Researcher: The target is Coatomer WD associated region domain-containing protein.

Target sequence: MFTKFETKSNRVKGLTFHPKRPWILASLHSGVIQLWDYRMGTLIDRFDEHEGPVRGVHFHNSQPLFVSGVVDIPPFIGRSQLKSDLMLCDDYKIKVWNHKTHRCLFTLLGHLDYIRTVQFHHENPWIVSASDDQTIRIWNWQSRTCISVNPAIDFYFRESLRLLLYHQYSLYH

Starting binder: SRSSEEWIEMAEEMADAAQSPDELKLAANLLLDLLDEDEDDDGEQEIVVVVGKNGFFVAVPLPVSQ

Modelled complex:
């Protein structure tokens, strides 16, 4: 059966469904993250990013949380002054948000290039992320630490395939 | 080359073919990657939600139709 619900939005780079509510997160090229009710076609909320595309978003399955992979590039003058430093590493962030309180709770740092996908683990307090730095990381979002860093092994078609393969790897643990 | 109707049909086929939520997430991400090949970053879009015969939902961002 085909059901169609149309809503107006800016250029979309990532999409994820809420597991229980009629909600979609849409992450935009501009860095804005929008929360929509797709049954009513209404914008519920908006979560601003500093800049750059947000490709990875994912809801937690039970808590009022979502995770995003963001780029936070310093101002142009600051970038020219800081380009030889570790400051560029800090621009590739994973943010954990509470969508009920509308707050960014904390940031996970470590990736060295664009973050393409992020996902909560279905049971463990983990976030899995894949980046253009050719690594897949597992984070514990309760302790806010990186648990493991692994090479991204299977780059067959799209970065999405990397996260799916890494998700299956996580199931073996 | 691909019209909005063609993208909607592809999303419906993926929703029908998916056997698990993980397969559905893969299909949705593949659709976004294929759509992302266009370079128009300031175009307005609609989000079209498709439901397959197995009850799985897929969302696809498409240009605003007239």
């Amino acid at each position: 059966m085909f059901t169609k619900f149309e809503t107006k939005s800016n250029r979309v780079k990532g999409l994820t469904f809420h597991p229980k509510r009629p909600w979609i997160l849409a992450s935009l090229h501009s860095g804005v993250i929008q929360l929509w009710d797709y049954r009513m076609g209404t914008l519920i909320d908006r979560f601003d990013e500093h800049e750059g595309p947000v490709r990875g978003v994912h809801f937690h399955n039970s808590q009022p949380l979502f995770v995003s992979g963001v780029v936070d590039i310093p101002p142009f003058i600051g970038r020219s002054q800081l380009k030889s430093d570790l400051m560029l590493c800090d621009d590739y962030k994973i943010k954990v948000w509470n969508h009920k309180t509308h707050r960014c709770l904390f940031t996970l740092l470590g990736h060295l290039d664009y973050i393409r996908t992020v996902q909560f683990h279905h049971e463990n307090p983990w976030i899995v992320s894949a980046s253009d730095d050719q690594t897949i990381r597992i984070w514990n979002w309760q302790s806010r630490t990186c648990i493991s860093v692994n090479p991204a092994i299977d780059f067959y078609f799209r970065e999405s395939l990397r996260l799916l393969l890494y998700h299956q790897y996580s199931l073996y643990h | 080359s691909r019209s909005s109707e063609e993208w909607i049909e592809m999303a419906e086929e993926m929703a029908d073919a998916a056997q698990s939520p993980d397969e559905l997430k893969l299909a949705a991400n593949l659709l976004l990657d294929l759509l992302d090949e266009d370079e128009d970053d300031d175009g307005e879009q609609e989000i079209v939600v498709v439901v397959g015969k197995n009850g799985f939902f897929v969302a696809v961002p498409l240009p605003v139709s007239q």

Modeller: All structures and outcomes here are computed predictions, untested by experiment.

Researcher: Say whether the binder replacement V51->K raises binding.

Modeller: It is predicted to, and this variant becomes the current lead. On the binder's first strand, valine only grazes target M1 and F2, whereas lysine rests against F2. Its long hydrocarbon stem probably reaches the ring more easily.

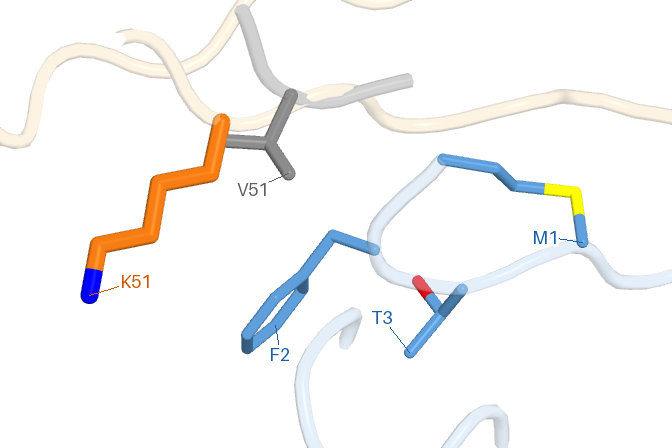
V51->K near target M1, F2 and T3, with the old side chain gray, the new one orange and target residues blue. In every panel, a dashed line is a polar contact in that particular model; the discussion ignores those that don't recur across predictions.

Researcher: Does the I47->M variant hold the target more tightly?

Modeller: Seemingly not; its predicted grip loosens sharply. Methionine keeps this first-strand position's backbone hydrogen bond with target F5 and its contacts with F5, T7 and L15, but the binder shifts. Branched isoleucine may brace the strand better than flexible methionine.

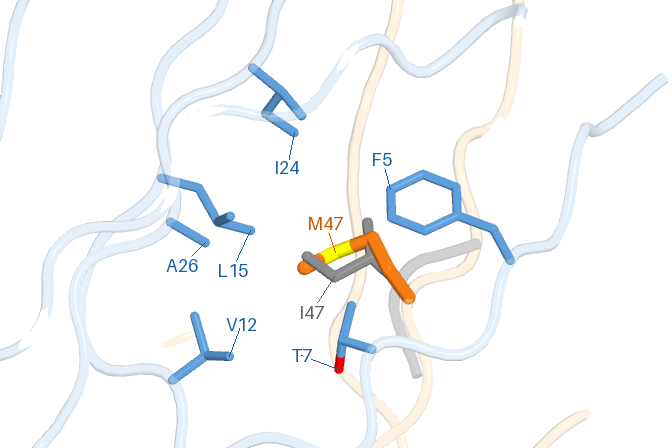
I47->M among target F5, T7, V12 and L15.

Researcher: How does V49->W alter recognition of the target?

Modeller: Predicted recognition worsens greatly. Valine, also on the first strand, makes backbone hydrogen bonds with target F2 and T3 and nestles among F2, F5, F17 and Y38. With tryptophan, the binder cannot be placed reliably, perhaps because this aromatic pocket is too small for it.

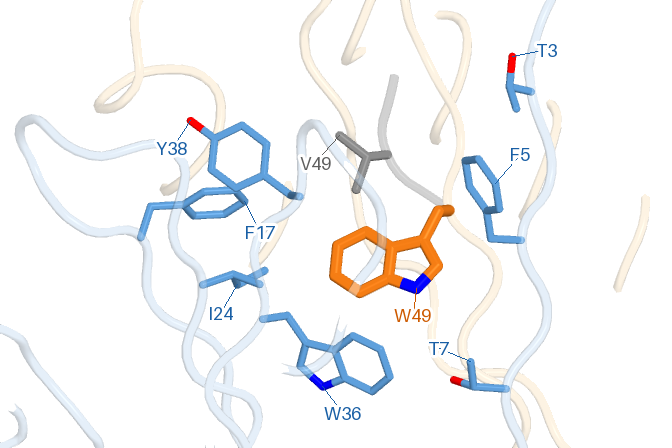
V49->W with target T3, F5, F17 and Y38.

Researcher: Does the smaller V49->A make a weaker binder?

Modeller: Yes, it is predicted to be far weaker. Alanine retains the backbone bond to target T3 but loses the one to F2, along with all the aromatic packing. A methyl group seems too small to fill the pocket, so valine stays.

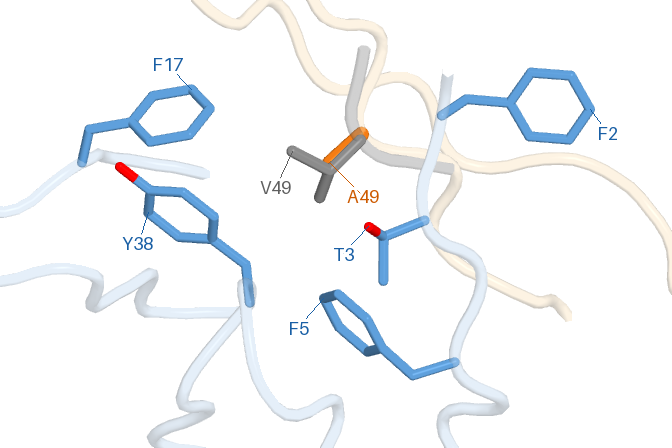
V49->A with target F2, T3, F5, F17 and Y38.

Researcher: Assume K25->Q is introduced. Is binding predicted to drop?

Modeller: No, it's predicted to rise, making this the current lead. On the binder's second helix, lysine hydrogen-bonds to target H58 and leans on Q119. Glutamine instead bonds to target T16 and the L15 backbone, and lies against T16 and H58. Its neutral amide can both donate and accept hydrogen bonds, which may outweigh binder E44 losing contact with target K8.

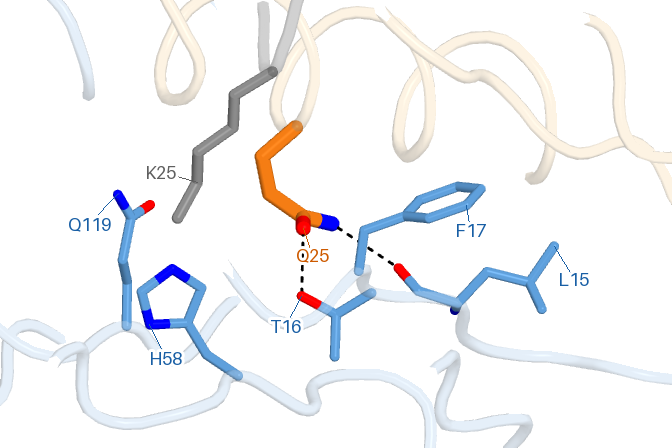
K25->Q beside target L15, T16, H58 and Q119.

Researcher: Say whether L26->M raises binding.

Modeller: It doesn't; predicted binding is flat, so leucine stays. Leucine has no lasting target contact from this second-helix position, while methionine reaches target L164. That added touch apparently contributes little.

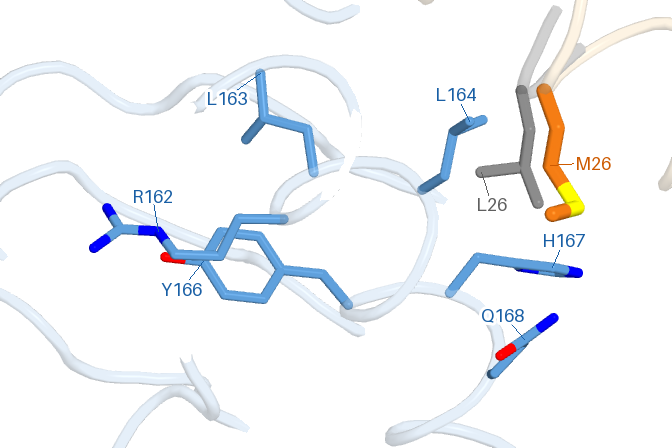
L26->M near target L163, L164 and Y166.

Researcher: Does the I47->W variant hold on more tightly?

Modeller: Seemingly not; its modelled grip loosens. Tryptophan keeps the backbone bond and packing with target F5, but trades T7 and V12 for L15, I24, A26 and W36. The binder shifts: its I8 meets target F2, its Q25 leaves target T16 to lie against L15 and F17, and its L32 loses target G14. Both replacements at 47 displace the binder, suggesting that isoleucine's shape keeps it seated.

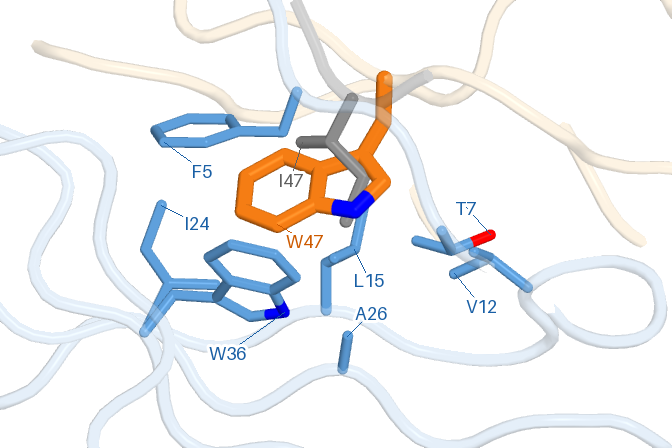
I47->W among target F5, L15, I24, A26 and W36.

Researcher: How does L32->M alter recognition?

Modeller: Predicted recognition is essentially unchanged. Leucine on the second helix covers target G14 and L15. Methionine moves to target V12 and K13, while binder I47 loses touch with V12. It looks like an even trade, and leucine remains.

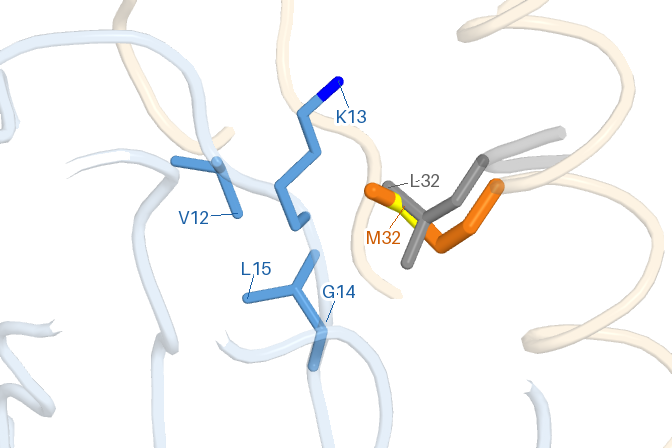
L32->M beside target V12, K13, G14 and L15.

Researcher: Does E12->S make this a weaker binder?

Modeller: Not weaker, just about equivalent in the prediction, so it isn't kept. Glutamate on the first helix only brushes target M1, and serine has no consistent contact, so there is probably little to lose.

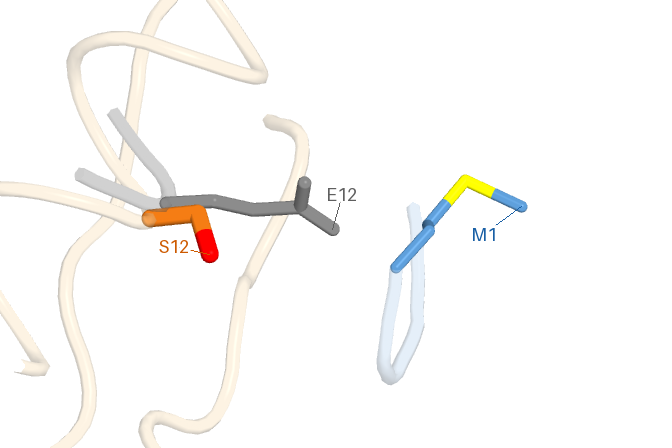
E12->S near target M1.

Researcher: Assume A28->I is introduced. Is binding predicted to drop?

Modeller: No, it's predicted to rise, and this becomes the current lead. Alanine on the second helix makes no stable contact, whereas isoleucine reaches target L15 and F17. The larger hydrophobic side chain plausibly fills a gap over this nonpolar patch and shields it from water.

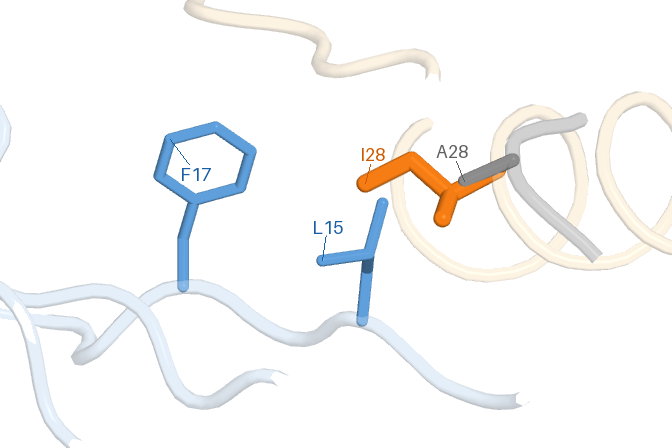
A28->I beside target L15 and F17.

Researcher: Say whether E12->Y raises binding.

Modeller: It doesn't; computed binding is flat, and glutamate stays. Tyrosine hydrogen-bonds to the backbone of target M1, which glutamate merely skims. A bond at the chain's end may gain little over bonding to water.

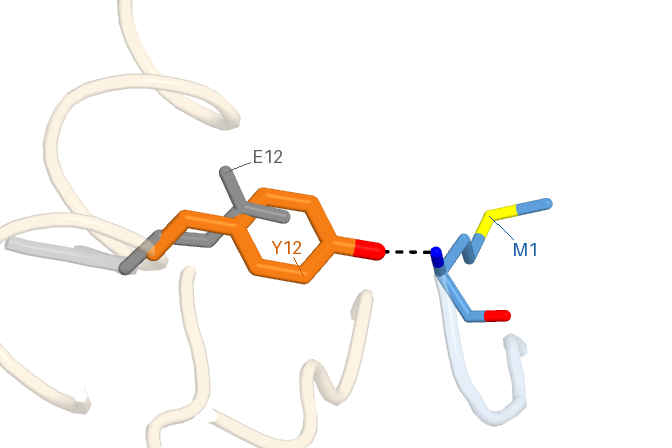
E12->Y near target M1.

Researcher: Does the E37->Q variant hold on more tightly?

Modeller: Seemingly not; its predicted grip stays similar, and the current lead stands. Neither side chain engages the target consistently from this second-helix position, which may be why removing the charge matters little.

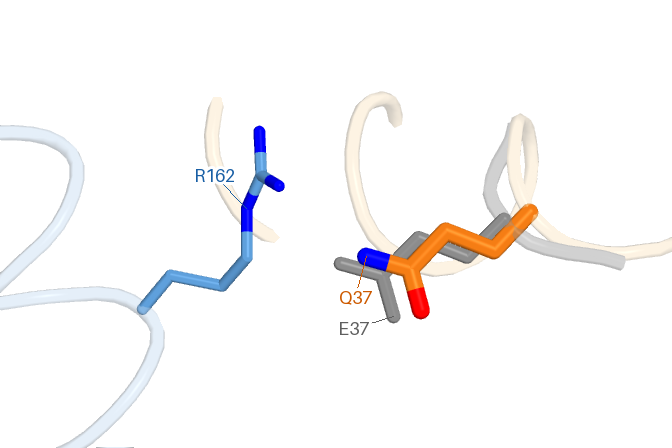
E37->Q with target R162.

Researcher: How does V60->L alter recognition?

Modeller: Modelled recognition is about the same, so valine remains. On the second strand, either residue only grazes target L15, and with leucine, binder P61 loses its own L15 contact. The extra length seems to buy nothing.

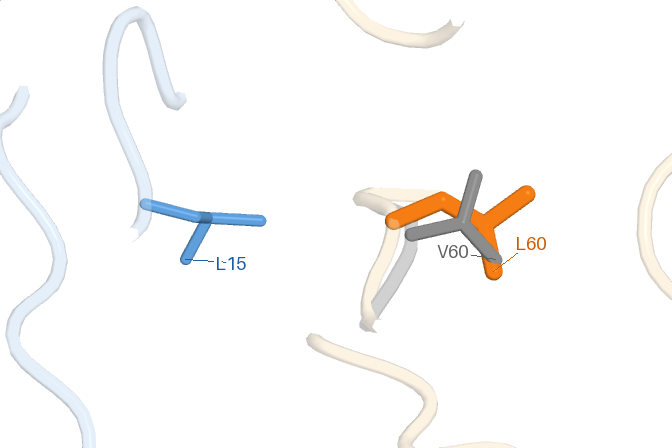
V60->L near target L15.

Researcher: Does V50->F make a weaker binder?

Modeller: Not weaker; predicted binding is comparable, and it isn't carried forward. Valine on the first strand skims target M1 and F2. Phenylalanine settles against M1, but binder E46 stops packing against target K4, possibly cancelling any gain.

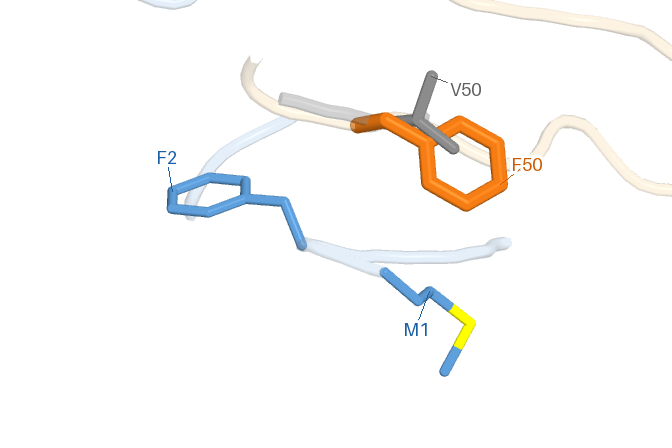
V50->F beside target M1 and F2.

Researcher: Assume this round introduces E46->A. Is binding predicted to drop?

Modeller: No, it's predicted to stay level, and glutamate is retained. Both residues touch target K4 and E6 from the first strand. Alanine gives up a salt bridge with K4 but removes a negative charge near E6, and binder V48 gains contact with K4. These effects may balance.

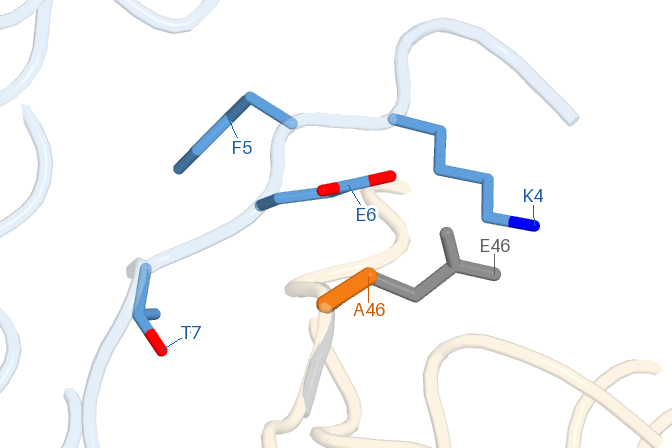
E46->A beside target K4 and E6.

Researcher: Say whether V49->W raises binding now that the current lead includes Q25 and I28.

Modeller: It doesn't; it again lowers predicted binding greatly. Tryptophan touches target T3, F5 and Y38 but loses valine's packing with F2 and F17 and its backbone bonds to F2 and T3. Although binder V48 gains contact with target K4, the bulky ring probably pries the paired strands apart.

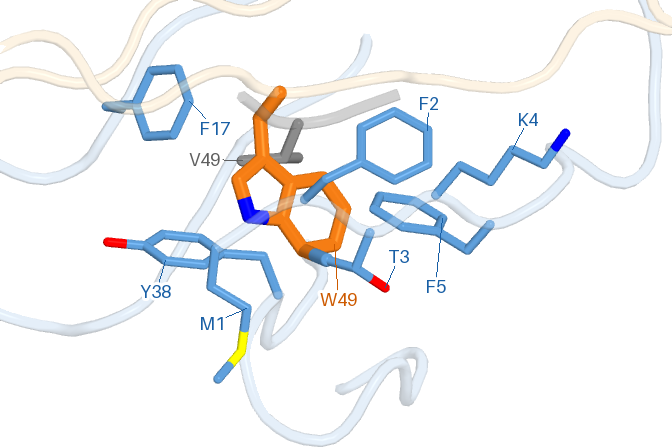
V49->W among target F2, T3, F5, F17 and Y38.

Researcher: Which design ranks best overall?

Modeller: The one combining V51->K, K25->Q and A28->I. It is predicted to bind far better than the start, with a confidently modelled interface.

Its sequence: SRSSEEWIEMAEEMADAAQSPDELQLAINLLLDLLDEDEDDDGEQEIVVVKGKNGFFVAVPLPVSQ

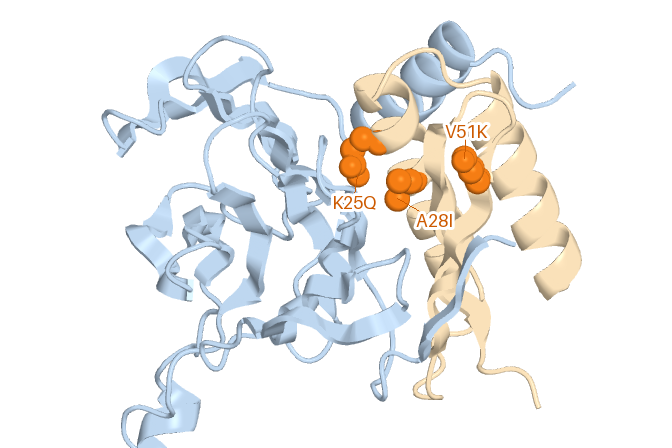
The whole final complex, with the target pale blue, the binder pale orange and side chains that differ from the start as orange spheres.

Researcher: What does this target want from a binder?

Modeller: The predictions favor a binder strand whose Q45, I47 and V49 pair through their backbones with the target's stretch from F2 to S9. Positions 47 and 49 suit medium-sized, branched hydrophobic side chains. Lysine outranks valine at 51, although its contact with target F2 isn't a clear feature of the final complex.

On the second helix, they favor an amide at 25 to bond with target T16 and the L15 backbone, and a hydrophobic residue at 28 large enough to reach target L15 and F17. Binder L32, F57, A59 and P61 also cover that nonpolar patch. Binder D36 forms salt bridges with target R11, K13 and R55, suggesting an acid belongs there, though no round tests it.

The replacements to avoid, by these predictions, are methionine or tryptophan at 47 and alanine or tryptophan at 49. Extra contacts from binder positions 12, 26 and 50 bring no clear gain, so a close fit around target F5, L15 and F17 appears to matter more than reaching further.